# Design review: an antibody Fv against an S1 motif domain

The target was the S1 motif domain of polyribonucleotide nucleotidyltransferase from Bordetella petrii.

Target sequence: GQVYDGSVLRLLDFGAIVQVLPGRDGLLHISEIANYRIANINDVLKVGQQVRVKVIEADDKGRLRLSVK

Starting Fv, numbered sequentially along each chain: VH: EVQLVESGGGLVQPGGSLRLSCAASGFTFSDDSIHWVRQAPGKGLEWVGAIYPGDGRTNYADSVKGRFTISADTSKNTAYLQMNSLRAEDTAVYYCARDVYGDWEAGFAYWGQGTLVTVSS VL: DIQMTQSPSSLSASVGDRVTITCRASQVVNKFLAWYQQKPGKAPKLLIYAASTLQSGVPSRFSGSGSGTDFTLTISSLQPEDFATYYCQQQAQQPLTFGQGTKVEIK

Predicted complex (target, then binder):
């Protein structure tokens, strides 16, 4: 449930890898970016961009799931 | 074990069409993107495009946009590359590939053997 | 698009030499950089992923370093089987792009 100012590290076709703390990354899935359909993630995010994100859960490998909502 | 097998390459005239297949096994097909990479004779590697089978999102290199279409049939664990309006510069070995442990680790650990497409009059 | 520039384009070295190949990205790619080895007639083989992580089954004489835009592949003691062409690739964003390749020849 914590909120962080994260940095976009990698853009995938289905989301972005965002660093929330040093050594701590999460997946911001494309469905968690906006309440409307995004056709191409490159149109809304770029590598190096700061985004405010909330940790909503961890996956089976301890990877964080993130949302801007 | 993860396997990728390309098929469908051959000789085609300029302006023609050809469909390549990438049959996949040993992983959950919808979880990770499948990429197409080509290599012209004596040249380097060029990324062609990708599909995320989970929702069908695709992306393409500028050199092939509007001419090539990537699709997937999850019931057959197969991705396809439909190549239209082929040109001589599309002559290459075409590979399909995917990342080492899904989408977070950057690196294609799994490649097919490649299939040769020759575009010539 | 992110351009990847490898240096050198080719090199010749003796068995046992330390070999270094560099790769520079035109934009920040963080650690999303892979190195491949390719021998004639074969598919590329992944050596290093995430800039510095050695792929399973790859000899420990291969190592990768760097982050951001400047990256290095090192072969600590060149062996006869290391004759090949080496490619870097960024995967920070699509379109994914490869360096032009470095051909390593054994003297």
């Amino acid at each position: 449930g914590q909120v962080y100012d994260g940095s976009v590290l990698r853009l995938l076709d289905f989301g972005a890898i965002v660093q929330v703390l040093p050594g701590r990354d999460g997946l911001l899935h494309i469905s968690e970016i906006a309440n409307y359909r995004i056709a191409n993630i490159n149109d809304v995010l770029k590598v190096g961009q700061q985004v405010r994100v909330k940790v909503i859960e961890a996956d089976d490998k301890g990877r964080l799931r993130l949302s801007v909502k | 074990e993860v396997q990728l097998v390309e098929s469908g390459g051959g000789l085609v005239q300029p302006g023609g069409s050809l469909r390549l297949s990438c049959a996949a096994s040993g992983f959950t097909f919808s979880d990770d993107s499948i990429h197409w990479v080509r290599q012209a004779p004596g040249k380097g590697l060029e990324w062609v495009g990708a599909i995320y089978p989970g929702d069908g999102r695709t992306n393409y290199a500028d050199s092939v946009k509007g001419r090539f279409t990537i699709s997937a049939d999850t019931s057959k664990n197969t991705a396809y590359l439909q190549m239209n309006s082929l040109r001589a510069e599309d002559t290459a070995v075409y590979y399909c590939a995917r990342d080492v442990y899904g989408d977070w680790e950057a690196g294609f650990a799994y490649w097919g053997q490649g299939t040769l497409v020759t575009v010539s009059s | 698009d992110i351009q990847m520039t490898q240096s050198p384009s080719s090199l010749s070295a003796s068995v046992g030499d330390r070999v270094t190949i560099t790769c520079r990205a035109s934009q920040v790619v963080n650690k999303f950089l892979a190195w491949y080895q390719q021998k004639p007639g074969k598919a590329p083989k992944l050596l290093i992923y995430a800039a510095s992580t050695l792929q399973s089954g790859v000899p420990s004489r291969f190592s990768g370093s760097g982050s951001g835009t400047d990256f290095t592949l090192t072969i600590s003691s060149l062996q006869p089987e290391d004759f090949a062409t080496y490619y870097c690739q960024q995967q920070a964003q699509q379109p994914l792009t490869f360096g032009q390749g470095t051909k390593v020849e054994i003297k």

All structures and effects on binding described here came from computation, and none was measured.

## 1. Heavy-chain W104P

Heavy-chain W104P lowered predicted affinity. The CDR-H3 tryptophan had covered target I17, D25, G26, L27 and R63, of which proline kept only I17. A backbone hydrogen bond to target R10 and a new contact between heavy-chain Y101 and target L27 apparently could not replace the large ring.

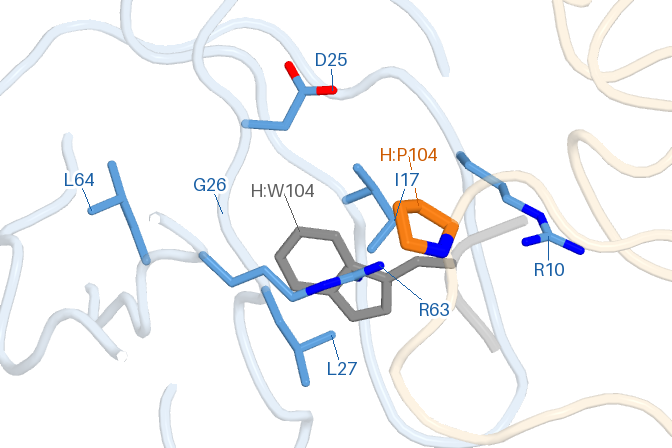
Heavy-chain W104P (old side chain gray, new orange) near target R10, I17, L27 and R63 (blue). Only one of the repeated predictions is pictured each time, with dashes for its possible hydrogen bonds; the text follows the consensus of the predictions, so the two can differ.

## 2. Heavy-chain S33G/D99S, light-chain F32W

Computed binding fell sharply with heavy-chain S33G/D99S and light-chain F32W. The heavy-chain edits removed the groups that had hydrogen-bonded to target D13 and formed a salt bridge with target R10. The complex could not be modelled reliably, and no single edit could be blamed.

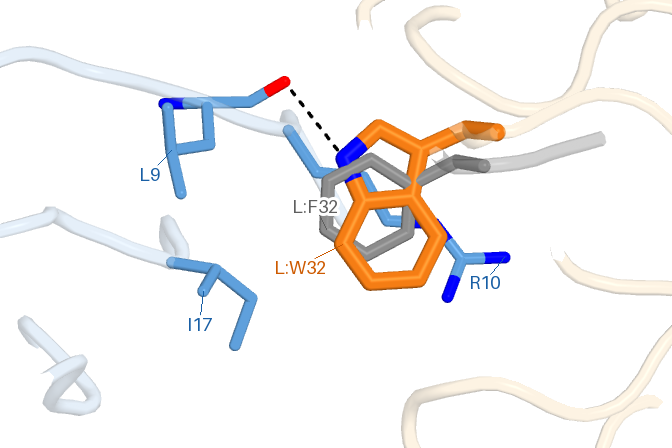
Light-chain F32W beside target L9, R10 and I17.

## 3. Light-chain A92P

Light-chain A92P weakened the modelled interaction. Proline preserved the CDR-L3 backbone hydrogen bond with target L11 and touched target R10. Light-chain Q91 lost a hydrogen bond to that arginine while CDR-H2 gained contacts, a mixed picture that left the decline unexplained.

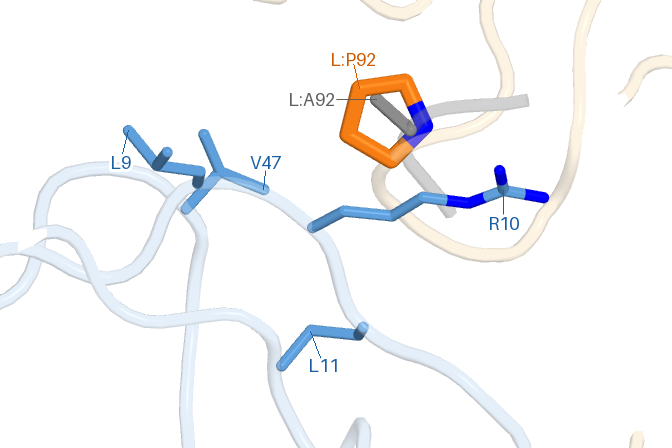
Light-chain A92P with target R10, L11 and V47.

## 4. Light-chain A92Y

The light-chain A92Y variant was expected to be a weaker binder. Its placement was too uncertain to assign contacts. Alanine had sat backbone to backbone with target L11, where tyrosine may have been too bulky.

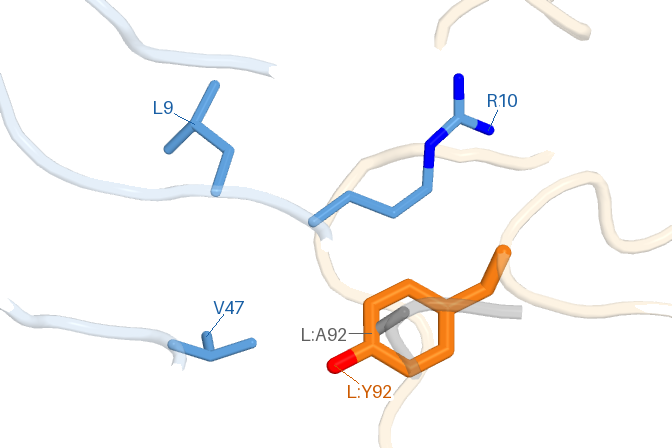
Light-chain A92Y near target L9, R10 and V47.

## 5. Light-chain A92V

Light-chain A92V increased predicted affinity and entered the parent sequence. Valine retained the backbone bond with target L11 and added packing against target R10 and V47. A compact branched group probably filled space that alanine had left open.

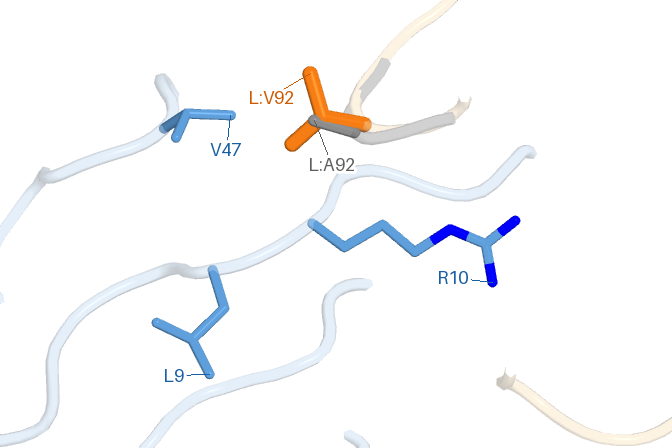
Light-chain A92V near target L9, R10 and V47.

## 6. Heavy-chain Y52F, light-chain N30M/Q93I

Combining heavy-chain Y52F with light-chain N30M/Q93I made the modelled interaction much weaker. The original residues had contacted target F14, L9 and L11, respectively. Each edit removed a polar group, but without a dependable structure the cause remained open.

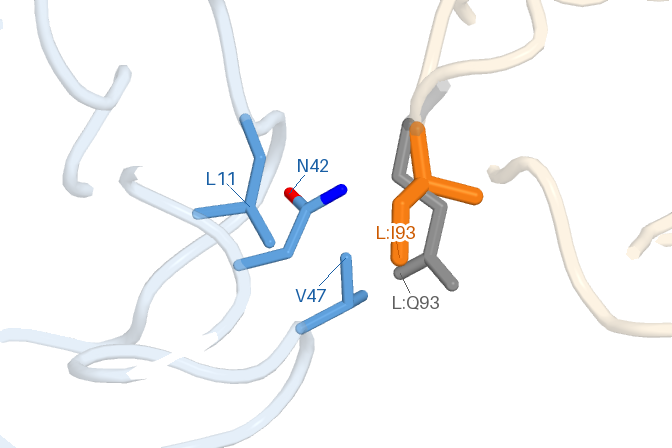
Light-chain Q93I with target L11, N42 and V47.

## 7. Heavy-chain R57Y

With heavy-chain R57Y, computed binding went down. Tyrosine in this CDR-H2 position still lay against target D13 and I30, but hydrogen-bonded to the backbone of target A39 instead of I38. Arginine's flexibility and charge may have suited the surroundings of the acidic D13 better.

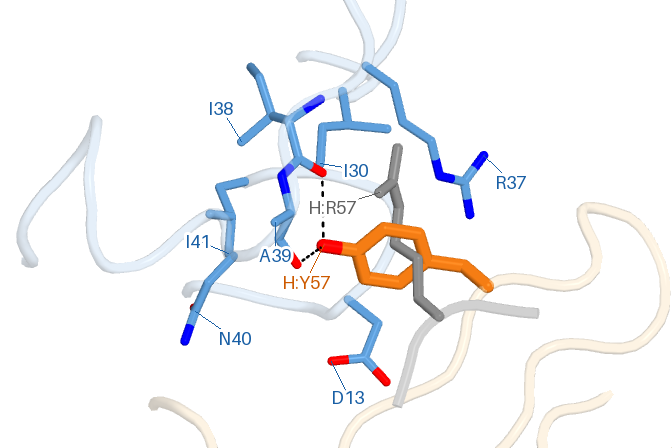
Heavy-chain R57Y among target D13, I30, I38 and A39.

## 8. Heavy-chain D99E

Heavy-chain D99E strengthened the modelled interaction and was carried forward. Both acids formed a salt bridge with target R10, but the longer glutamate may have let CDR-H3 settle differently. Heavy-chain W104 traded target G26 and L27 for L12 and F14, while heavy-chain S33 lost its hydrogen bond to target D13.

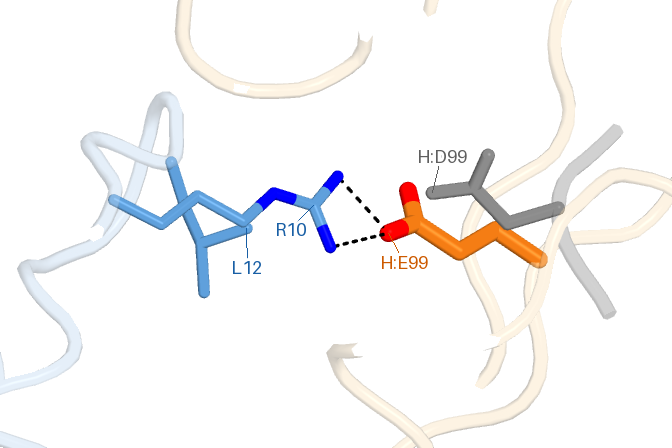
Heavy-chain D99E beside target R10 and L12.

## 9. Heavy-chain R57L/G102Y, light-chain V92F

Predicted affinity dropped steeply for heavy-chain R57L/G102Y with light-chain V92F. No trustworthy complex emerged. Leucine could not supply arginine's hydrogen bonds to target I38 and A39, and the new rings may have crowded the interface, but these effects were not separated.

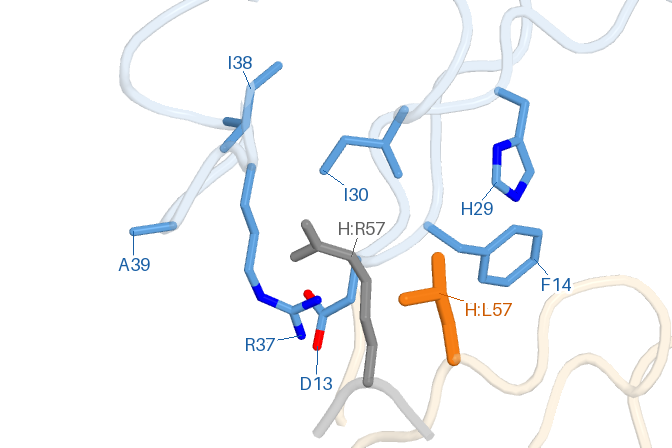
Heavy-chain R57L among target D13, F14, I38 and A39.

## 10. Light-chain F32I

Light-chain F32I greatly reduced computed binding. The CDR-L1 phenylalanine had rested against target L9 and R10, whereas isoleucine reached only R10. The flat ring seemed necessary to span both.

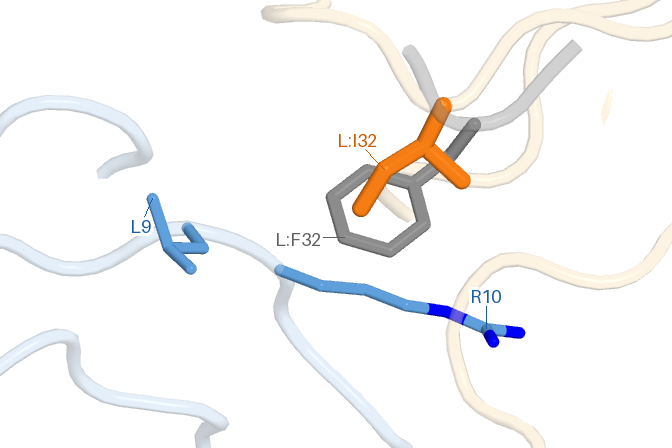
Light-chain F32I beside target L9 and R10.

## 11. Heavy-chain G102D

Heavy-chain G102D gave a weaker predicted binder. Glycine had grazed target R63, yet aspartate found no lasting partner despite its complementary charge. Heavy-chain W104 lost contact with target L12 and F14, suggesting that the shape of CDR-H3 depended on glycine's flexibility.

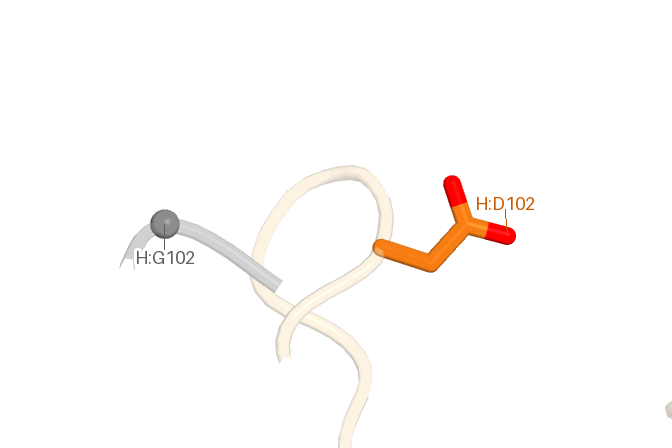
Heavy-chain G102D, with the old binder laid onto the new pose and no target residue close enough to draw.

## 12. Heavy-chain S33E/Y52R, light-chain F32I

Heavy-chain S33E/Y52R plus light-chain F32I caused a large decrease in predicted affinity. Glutamate only brushed target D13 and F14, and arginine maintained tyrosine's contact with F14. Isoleucine again missed target L9 and, judging from variant 10, could have accounted for much of the loss.

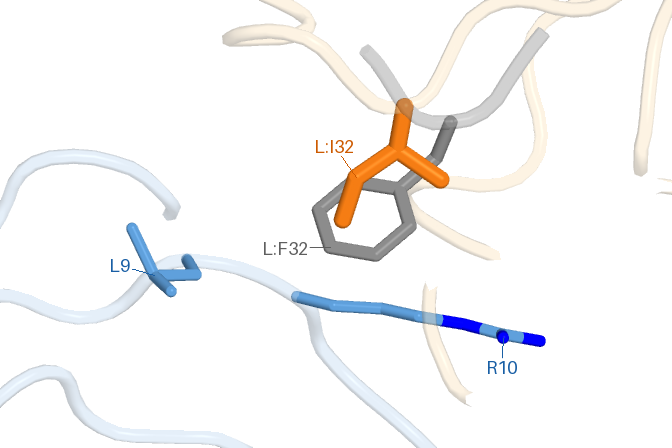
Light-chain F32I with target L9 and R10.

## 13. Heavy-chain T58E/E105Y, light-chain Q91Y

Computed binding went up with heavy-chain T58E/E105Y and light-chain Q91Y, and all three joined the parent sequence. Heavy-chain Y105 replaced a likely charge repulsion from target D25 with a hydrogen bond. Light-chain Y91 kept the backbone bond to target R10 and added packing against it. Heavy-chain E58 gave up threonine's backbone bond to target D13, while neighbouring R57 gained a salt bridge to that aspartate. No variant isolated the edit responsible.

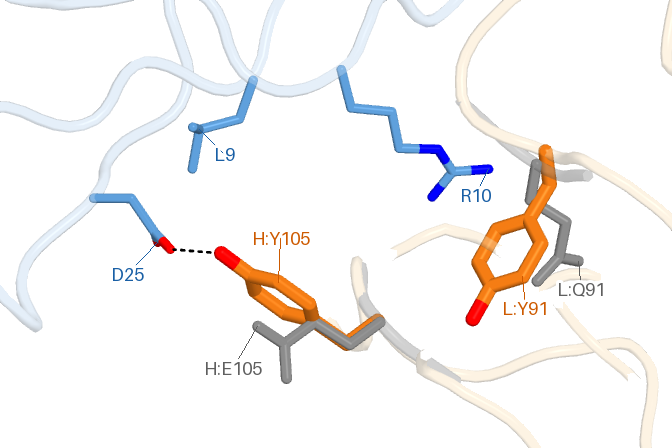
Light-chain Q91Y and heavy-chain E105Y with target L9, R10 and D25.

## 14. Heavy-chain D55L, light-chain F32Q/V92T

The variant with heavy-chain D55L and light-chain F32Q/V92T was expected to bind far more weakly. Leucine exchanged a hydrogen bond to target H29 for contact with F14, glutamine lost target L9, and threonine preserved valine's contacts. Heavy-chain R57 also let go of target D13. Any of these losses may have contributed.

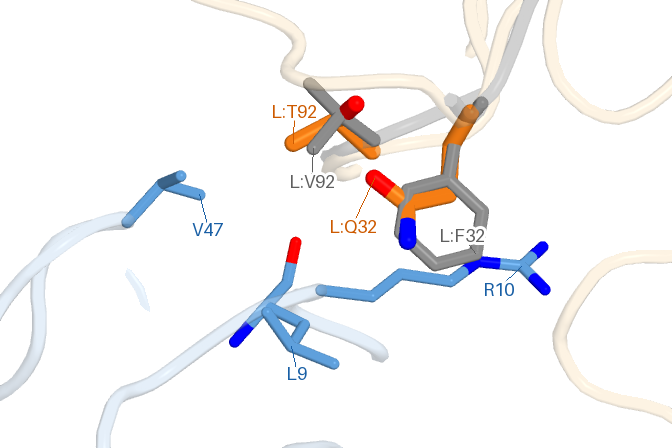
Light-chain F32Q/V92T near target L9, R10 and V47.

## 15. Heavy-chain R57T

Predicted affinity decreased with heavy-chain R57T. Threonine still touched target D13 and F14 but lost target I30, the salt bridge and the hydrogen bonds to the target backbone. A short neutral residue apparently could not link these sites.

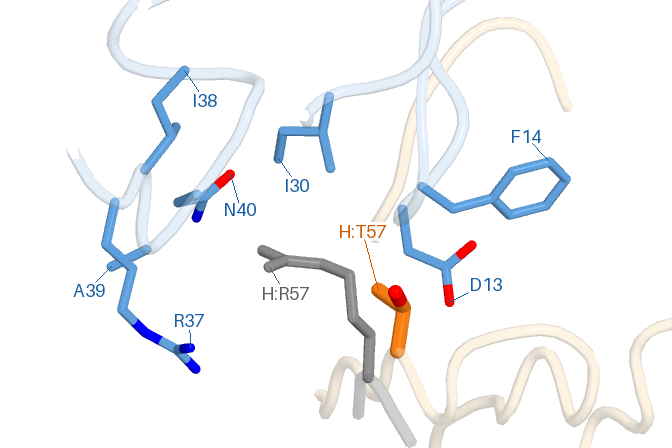
Heavy-chain R57T among target D13, F14, I30 and I38.

## 16. Light-chain Y91F

Light-chain Y91F left computed binding essentially unchanged, and the parent sequence kept tyrosine. Both residues made the same backbone bond and packing with target R10, so the hydroxyl appeared dispensable.

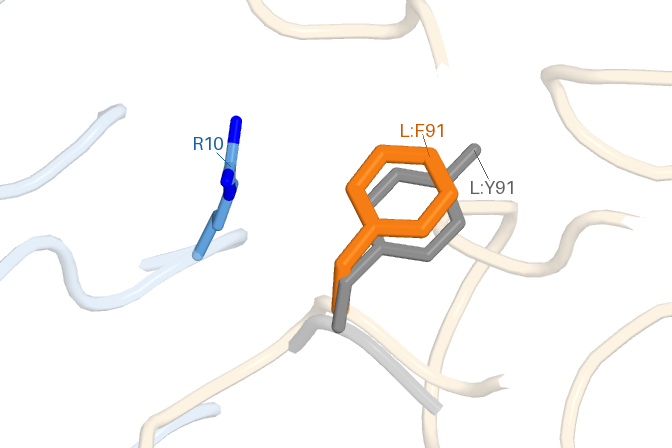
Light-chain Y91F beside target R10.

## 17. Heavy-chain Y52L

After heavy-chain Y52L, the modelled interaction got weaker. Leucine kept contact with target F14 and added D13, but heavy-chain R57 lost its hold on that aspartate. This may have outweighed new polar contacts, including a salt bridge from heavy-chain D55 to target R37.

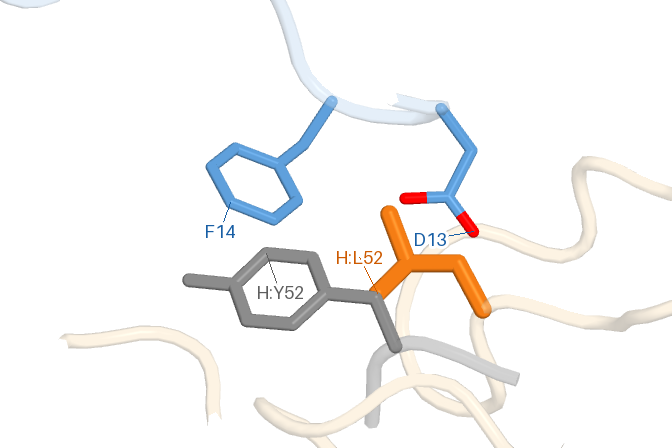
Heavy-chain Y52L beside target D13 and F14.

## 18. Light-chain F32W

Light-chain F32W alone sharply decreased predicted affinity. Tryptophan retained target L9 and R10 and also reached I17, yet heavy-chain R57 disengaged from target D13. The larger ring may have shifted how the Fv sat, since its own contacts did not explain the drop.

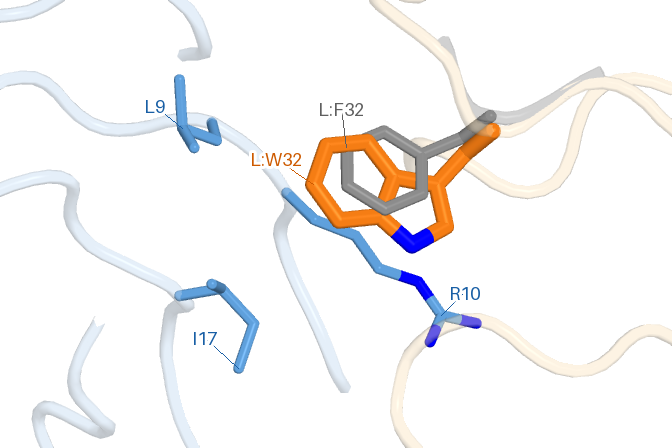
Light-chain F32W with target L9, R10 and I17.

## The final design and what the predictions favored

Variant 13 was the best overall, carrying heavy-chain T58E/D99E/E105Y and light-chain Q91Y/A92V. Its interface was modelled confidently, and its computed binding was far stronger than that of the starting Fv.

Final sequence: VH: EVQLVESGGGLVQPGGSLRLSCAASGFTFSDDSIHWVRQAPGKGLEWVGAIYPGDGRENYADSVKGRFTISADTSKNTAYLQMNSLRAEDTAVYYCAREVYGDWYAGFAYWGQGTLVTVSS VL: DIQMTQSPSSLSASVGDRVTITCRASQVVNKFLAWYQQKPGKAPKLLIYAASTLQSGVPSRFSGSGSGTDFTLTISSLQPEDFATYYCQQYVQQPLTFGQGTKVEIK

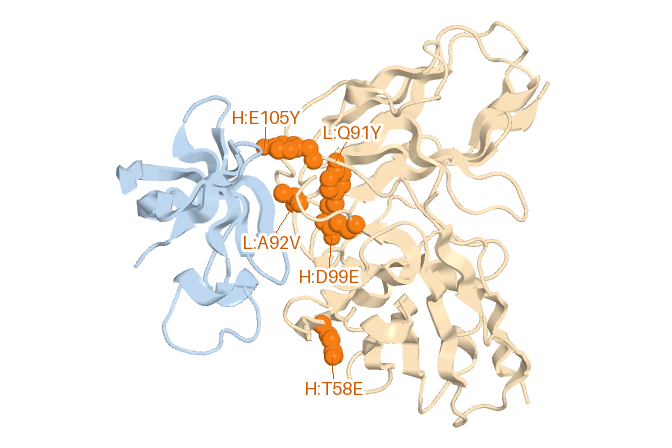
The final complex, with the target pale blue, the binder pale orange and side chains changed from the start as orange spheres.

The predictions favored surrounding target R10 with an acid at heavy-chain 99, preferably glutamate, and phenylalanine at light-chain 32, which also covered target L9. Tyrosine and phenylalanine served about equally at light-chain 91. Valine was the best residue tried at light-chain 92, beside target L11 and V47.

On the heavy chain, the predictions preferred W104 across the hydrophobic target residues L12, F14, I17 and L27, and Y52 against target F14. They also favored the long, positive heavy-chain R57, which linked target D13 with the backbone of target I38 and A39. A neutral hydrogen-bonding residue at heavy-chain 105 appeared to suit target D25, though it was tested only in combination.

The edits to avoid most were those at light-chain F32, where both isoleucine and tryptophan caused large predicted losses. The predictions also disfavored proline or tyrosine at light-chain 92, aspartate at heavy-chain 102, proline at heavy-chain 104, and every replacement tried for heavy-chain R57.